Side-chain substitutions in a nanobody modeled against ribosomal protein bS6

A protein surface that mixes greasy and charged side chains poses a double problem: a binder must cover the nonpolar patches while leaving polar groups with water or a suitable partner. Here that surface is a largely helical face of small ribosomal subunit protein bS6 from Chloroflexota, and the binder is a nanobody. All structures and binding effects are computational judgments from predicted complexes, not measurements.

Target sequence: MASNSVKEGPKVEDKQLRDYELVFIVSPEVGEEALEAIVGSVKQFITDKGGVISDEERWGKRRLAYPIKRFREGNYVLTRFKMKPAWSKELEANLKIAEGILRHLLVRLDS

Starting nanobody sequence: QVQLQESGGGLVQAGGSLRLSCAASGNTSKFNGMGWYRQAPGKEREFVAAINSRGRTAYADSVKGRFTISRDNAKNTVYLQMNSLKPEDTAVYYCASVFGTYWGQGTQVTVSS

Structure prediction before any mutation:
């Protein structure tokens, strides 16, 4: 839109950590060891990007609001964390291709 | 344990092409999602592309239309076809499992003008 530079300096990159809530559902067919590995991998990704895990809740095996494929239940994991918004697309890409994760919802809480 | 080994890096002129390979070995029953990352000197490592065992893909915006990720499940190998290479694609390219649990050693790609 505007063709002229503003008198202020360049916009600062969004380097601030923002609050996120991630709910993901793990296949009931994975064993407990695999479940822990998946959860650990998600947390490791967040911390490797300079994020901070604020809270984790394991809701356990719960009935889905509607079936996902042939599954009527899944292991719900809630993770609350701080992370730079720049990494959210990469987190979504990894969640999208992770085969043990049936569904995820990533929400930025200060939107 | 999964071990990842990259190959196919090298020197190429701008506008050229390279194909990188990432071979997975070890406990391949855990081989599912794999991707490519790159790191240029003085810069943070960035995501390039990823693919899962069913062929679902994800790409960084900077490489869409130029790079294609694929896999050969029989060989436990993931490929990155890089076309229309630019000097800014110069980096060490790393193969990694989903969420970065396992990493390869990296292969250098240098694109000269």
């Amino acid at each position: 839109m505007a063709s002229n530079s503003v008198k202020e300096g360049p916009k600062v990159e969004d380097k601030q950590l923002r609050d996120y809530e991630l709910v993901f559902i793990v296949s009931p067919e994975v064993g407990e060891e695999a479940l822990e590995a998946i959860v650990g991998s998600v947390k490791q990704f967040i911390t490797d990007k300079g994020g901070v895990i604020s809270d984790e809740e394991r809701w356990g095996k719960r009935r889905l609001a509607y079936p996902i494929k042939r599954f009527r239940e899944g292991n719900y994991v809630l993770t609350r964390f701080k992370m730079k918004p720049a990494w959210s697309k990469e987190l979504e890409a990894n969640l999208k291709i992770a085969e043990g994760i049936l569904r995820h919802l990533l929400v930025r809480l200060d939107s | 344990q999964v071990q990842l080994q990259e190959s196919g890096g090298g020197l190429v002129q701008a506008g050229g092409s390279l194909r990188l390979s990432c071979a997975a070995s070890g406990n391949t029953s855990k081989f599912n999602g794999m991707g490519w990352y790159r790191q240029a000197p003085g810069k943070e490592r960035e995501f390039v592309a990823a693919i899962n065992s069913r062929g679902r893909t994800a790409y960084a915006d900077s490489v869409k239309g130029r790079f294609t990720i694929s896999r050969d499940n029989a060989k436990n190998t993931v490929y990155l076809q890089m076309n229309s290479l630019k000097p800014e694609d110069t980096a060490v390219y790393y193969c990694a499992s989903v969420f970065g649990t396992y990493w390869g050693q990296g292969t250098q790609v240098t694109v000269s003008s």

Residues are numbered sequentially along each chain, not by an antibody convention. Each round modifies the parent, meaning the best design so far. Substitutions always refer to the binder.

Round 1 makes T101W in CDR3, where the threonine donates or accepts a hydrogen bond with target Ser41. The modeled complex suggests that T101W greatly loosens binding. No reliable pose emerges, and the bulky indole may simply not fit where a small hydroxyl-bearing side chain does.

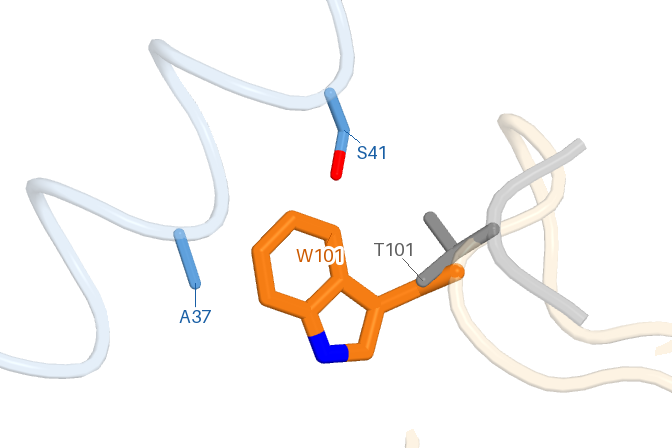
T101W near target Ala37 and Ser41, with the old side chain gray, the new one orange and target residues blue. Only one of the repeated predictions is pictured each time, with dashes for its possible hydrogen bonds; the description keeps to bonds found in a majority of the models.

Round 2 makes R54K/A58S in CDR2. Binder Arg54 lies near the similarly charged target Lys69, and binder Ala58 grazes target Ala93. The pair essentially leaves predicted binding as it was, so the parent stays. Lys54 brushes target Glu99, and Ser58 brushes target Lys96 and Ile97; such marginal contacts probably add little.

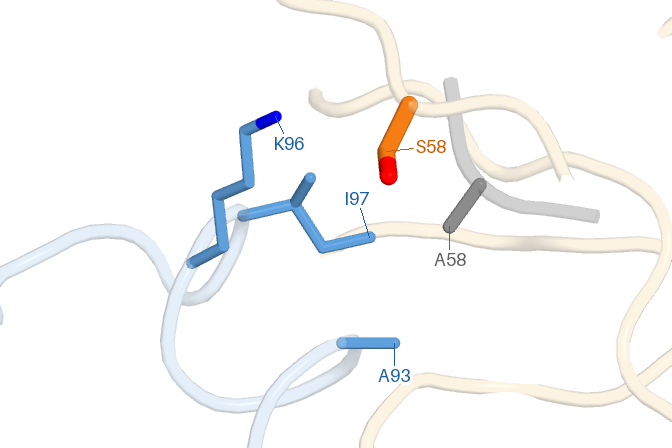
A58S beside target Ala93, Lys96 and Ile97.

Round 3 makes F99H in CDR3. The phenylalanine nestles among target Ser41, Val42, Phe45, Asn94, Leu95, Ala98 and Ile101, and its backbone hydrogen-bonds to Asn94. In the F99H variant, the binder's predicted hold is far weaker, and its placement is uncertain. Histidine's smaller, polar ring is probably a poor match for this mostly nonpolar pocket.

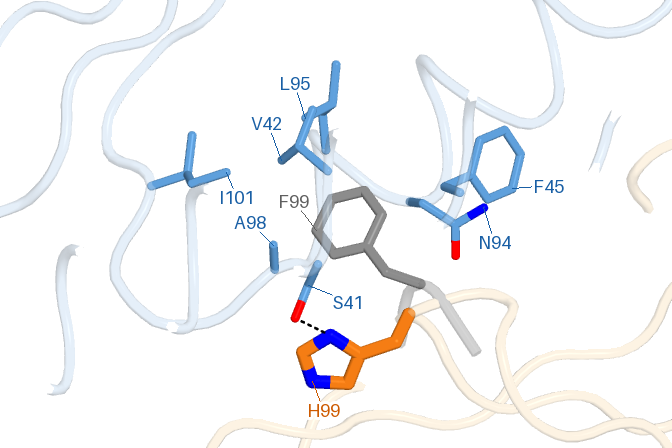
F99H among target Val42, Phe45, Leu95 and Ile101.

Round 4 makes N32K/F99S, replacing the same ring and a CDR1 asparagine that rests against target Glu99. N32K/F99S renders the binder much less potent in the prediction, with no dependable pose. Serine would leave the pocket largely empty, although the lysine may contribute to the loss.

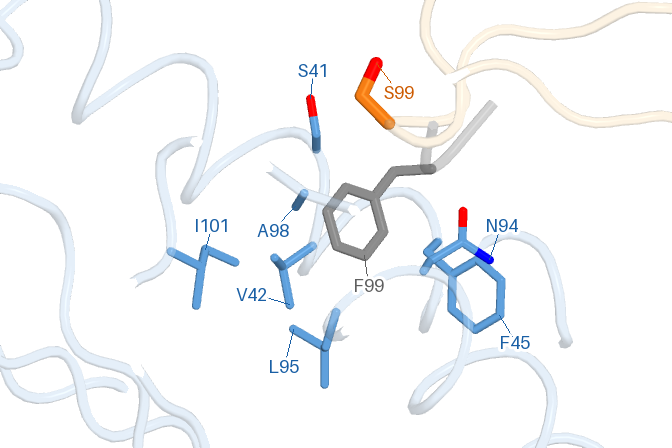
F99S superposed on the parent's pose, near target Val42, Phe45 and Leu95.

Round 5 makes N32Y/F99L, again altering the Glu99 contact and the pocket residue. The model suggests that this pair loosens binding, though less severely, and the pose remains uncertain. Leucine may partly preserve the ring's nonpolar character, but its effect cannot be separated from the tyrosine's.

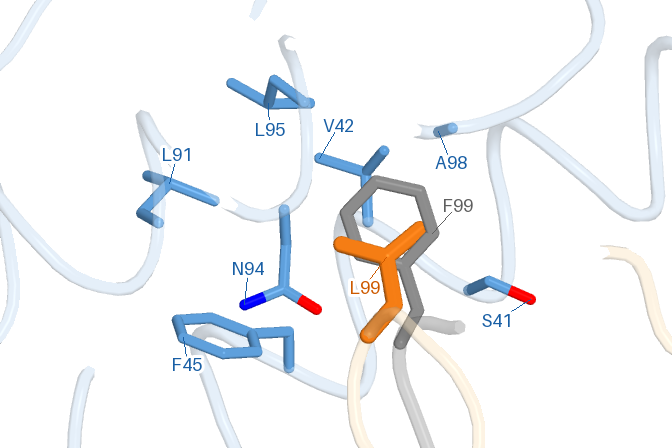
F99L among target Val42, Phe45, Leu91 and Leu95.

Round 6 makes N32L/R54S, replacing the asparagine against target Glu99 and the arginine near target Lys69. The computed effect is a large boost in binding, and this variant becomes the parent. Leu32 lies against target Ile38 and Ala98 and forms a main-chain hydrogen bond with Glu99. Ser54 engages Glu99 through both backbone and side chain. Binder Ala58 gains contact with target Ile97, while binder Ser53 loses its backbone bond to Glu99 and Arg56 its packing against target Lys96. Nonpolar burial, new hydrogen bonds and relief of charge repulsion could all contribute.

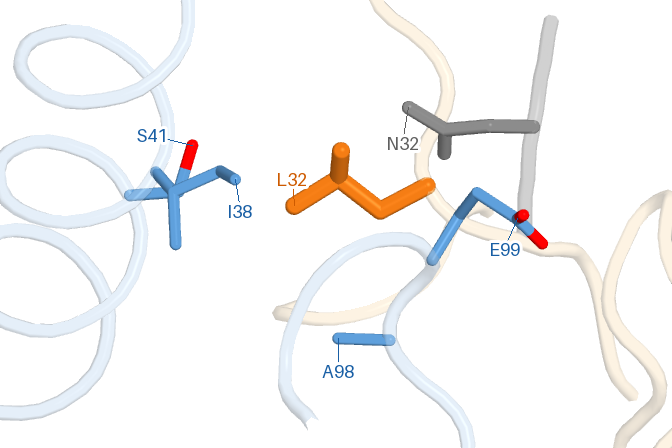
N32L near target Ile38, Ala98 and Glu99, with the old binder superposed on the new pose.

Round 7 makes L32K/N52S. Besides the leucine on target Ile38 and Ala98, this replaces a CDR2 asparagine that contacts and hydrogen-bonds to both target Glu99 and Ile97, the latter at its backbone. In this variant, the modeled hold is weaker. Lys32 touches only Glu99, Ser52 only Ile97, and binder Ser54 loses its bonds to Glu99. Contacts gained by binder Thr57 and Ala58 apparently do not compensate.

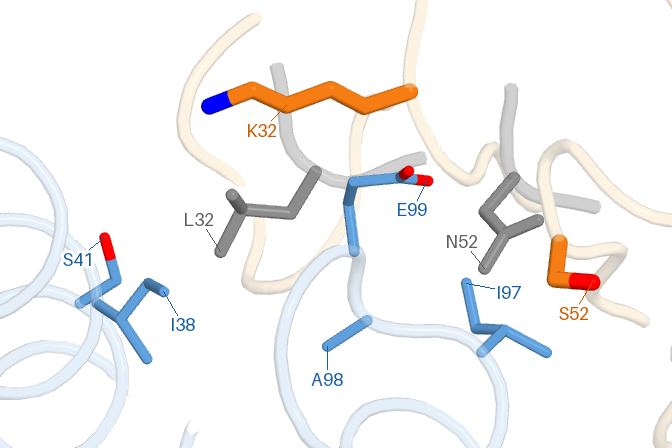
L32K/N52S near target Ile38, Ile97, Ala98 and Glu99.

Round 8 makes A50G in CDR2, removing a methyl group that presses against target Ile97. A50G is predicted to render the binder more potent and is carried forward. Gly50 scarcely reaches Ile97, and binder Ala58 also loses contact with it. These losses do not explain the gain, though relief of crowding is conceivable.

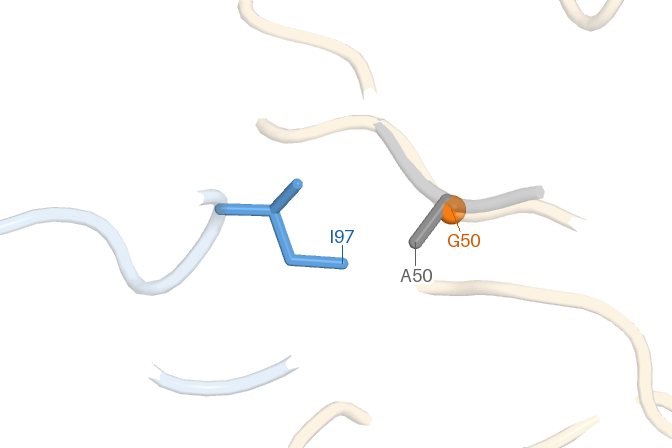
A50G beside target Ile97.

Round 9 makes L32N/V98L, replacing the leucine on target Ile38 and Ala98 and a CDR3 valine that touches target Asn94, Ile97 and Ala98. The modeled complex suggests much looser binding. Asn32 finds no stable partner, Leu98 keeps Ile97 and Ala98 but not Asn94, and binder Asn52 and Ser54 lose contacts with Glu99. Lost packing at position 32 or extra bulk at 98 may unsettle the neighboring CDR2 loop.

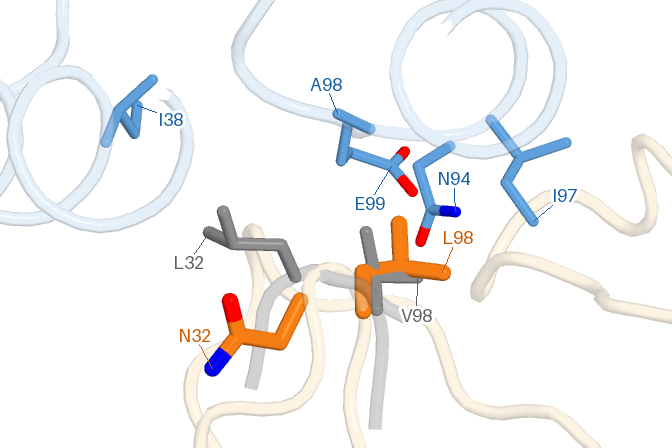
L32N/V98L near target Ile38, Asn94, Ile97, Ala98 and Glu99.

Round 10 makes N52Y/S54K, changing CDR2 residues that both hydrogen-bond to target Glu99. The pair sharply reduces predicted binding and yields no trustworthy pose. Larger side chains probably cannot reproduce the close polar network, even though lysine complements glutamate in charge.

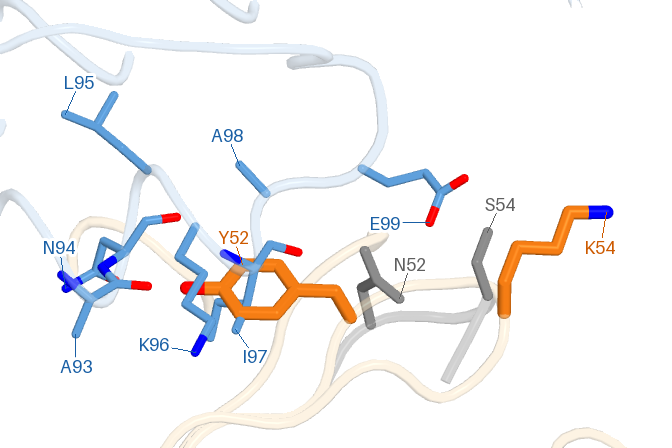
N52Y/S54K superposed on the parent's pose, near target Lys96, Ile97 and Glu99.

Round 11 makes L32W/R56Y. Binder Leu32 covers target Ile38 and Ala98, while Arg56 in CDR2 sits near target Lys69 and hydrogen-bonds to the backbones of target Lys96 and Ile101. The variant's computed hold is far weaker. Trp32 contacts only Glu99, Tyr56 just grazes Ile97, and binder Asn52 and Ser54 lose hydrogen bonds. Removing a like charge apparently cannot offset these losses.

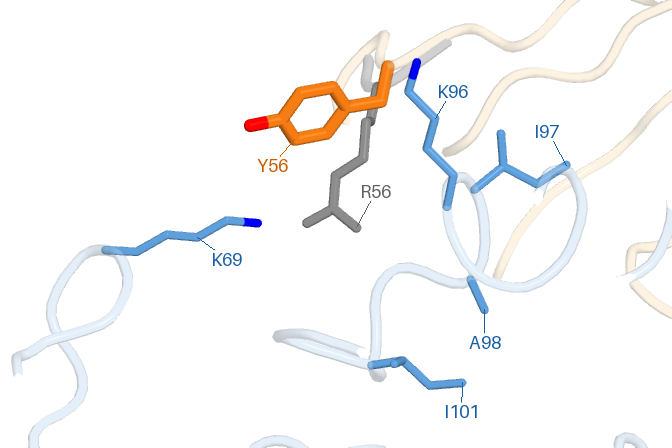
R56Y near target Lys69, Lys96, Ile97 and Ile101.

Round 12 makes V98H/F99M, replacing the valine against target Asn94, Ile97 and Ala98 and the ring in the pocket. V98H/F99M renders the binder far less potent in the model. His98 bonds to the Asn94 backbone and touches Ala98, but Met99 reaches only target Ser41, Val42 and Asn94. Binder Leu32 also slips off Ile38 and Ala98. An incompletely filled pocket is a plausible cause.

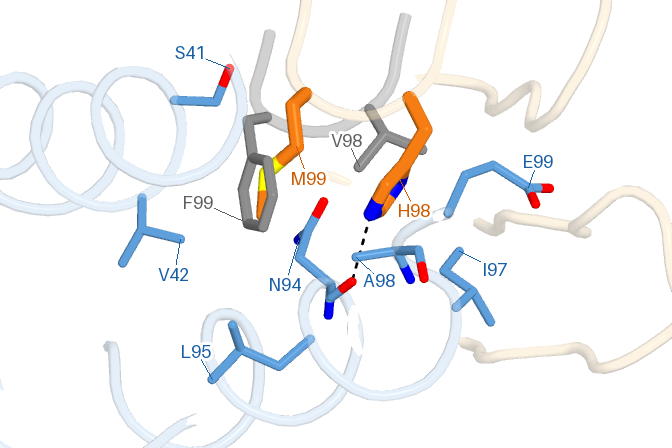
V98H/F99M near target Ser41, Val42, Asn94 and Ala98.

Round 13 makes L32H/F99V, changing the residues that cover target Ile38 and occupy the pocket beside target Phe45. The prediction suggests much looser binding, without a well-defined pose. Valine is probably too short for the pocket, and histidine is a more polar cover for Ile38.

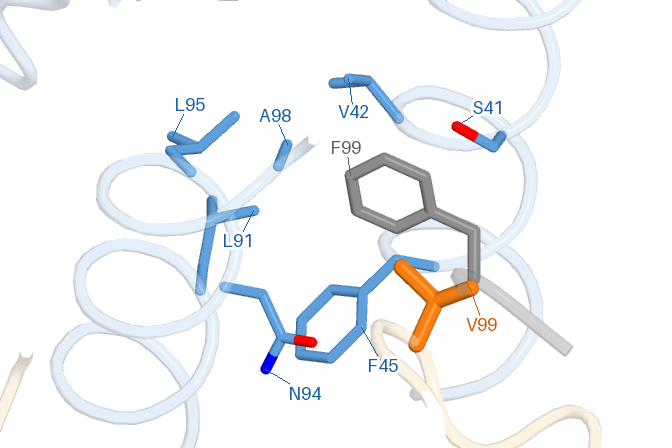
F99V among target Val42, Phe45, Leu91 and Leu95.

Round 14 makes L32H/S53N, pairing that same leucine replacement with a change to a CDR2 serine that hydrogen-bonds to target Glu99. The pair reduces modeled binding. His32 touches only Glu99, and Asn53 bonds to it through the backbone. Binder Asn52 loses its Glu99 bond and Phe99 its contact with target Ile101, although Thr57 gains a bond to target Lys96. Uncovering Ile38 and Ala98 again seems costly.

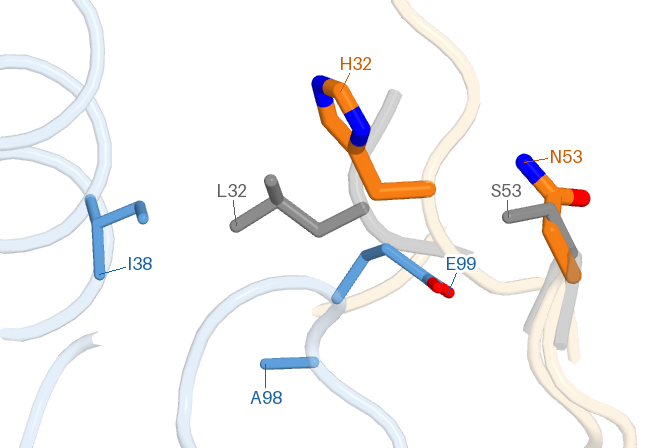
L32H/S53N near target Ile38, Ala98 and Glu99.

Round 15 makes F31M/V98T. Binder Phe31 in CDR1 has no persistent target contact, and Val98 touches target Asn94, Ile97 and Ala98. The variant's predicted hold is stronger, and it becomes the parent. Met31 likewise makes no lasting contact, while Thr98 keeps Asn94 and Ala98. Binder Thr57 gains a backbone hydrogen bond to target Lys96, and framework Asp61 a salt bridge to target Lys89. The binder may be seated more favorably, but neither substitution can be credited alone.

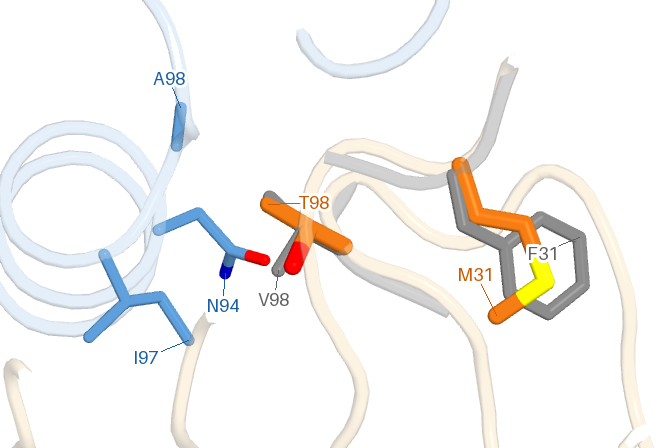
F31M/V98T, with target Asn94, Ile97 and Ala98.

Round 16 makes S53R, replacing the serine that hydrogen-bonds to target Glu99. S53R renders the binder neither appreciably more nor less potent in the prediction, and the parent is retained. Arg53 bonds to Glu99 through its backbone and forms no salt bridge, so the added charge appears to go unused.

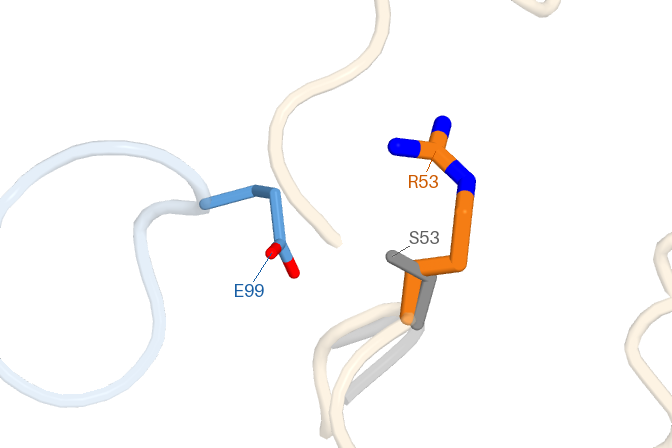
S53R beside target Glu99.

The best design is the round 15 variant, F31M/N32L/A50G/R54S/V98T relative to the start. Its interface is modeled with confidence, and its predicted binding is far stronger than the starting nanobody's.

Final nanobody sequence: QVQLQESGGGLVQAGGSLRLSCAASGNTSKMLGMGWYRQAPGKEREFVAGINSSGRTAYADSVKGRFTISRDNAKNTVYLQMNSLKPEDTAVYYCASTFGTYWGQGTQVTVSS

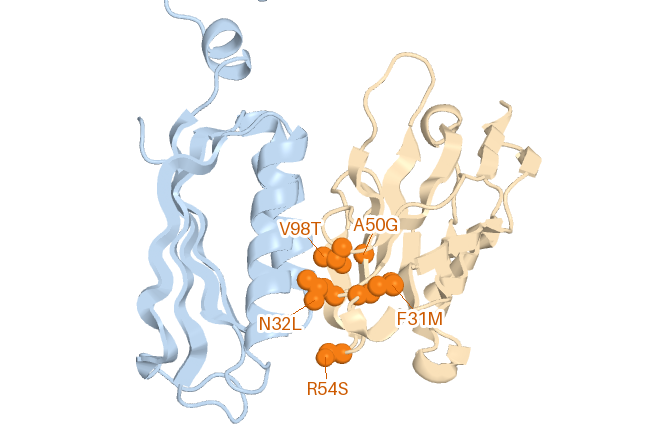
The final complex, with the target pale blue, the binder pale orange and side chains that differ from the start as orange spheres.

Against this target, the predictions favor phenylalanine at binder position 99, filling the pocket around target Val42, Phe45 and Leu95, and leucine at 32, covering target Ile38 and Ala98. They favor compact polar residues at 52 and 54 that hydrogen-bond to target Glu99, while position 53 tolerates arginine. Glycine is preferred at 50, and a small branched residue such as threonine at 98. Binder Arg56 and Thr57 bond to target Lys96, and the framework completes the modeled interface, with Tyr37 and Phe47 against target Glu90 and Asp61 paired with target Lys89.

The predictions disfavor every tested replacement of binder Phe99, polar or aromatic replacements of Leu32, and added bulk at 52, 98 or 101. Most of these preferences come from paired substitutions, so their individual weights remain uncertain.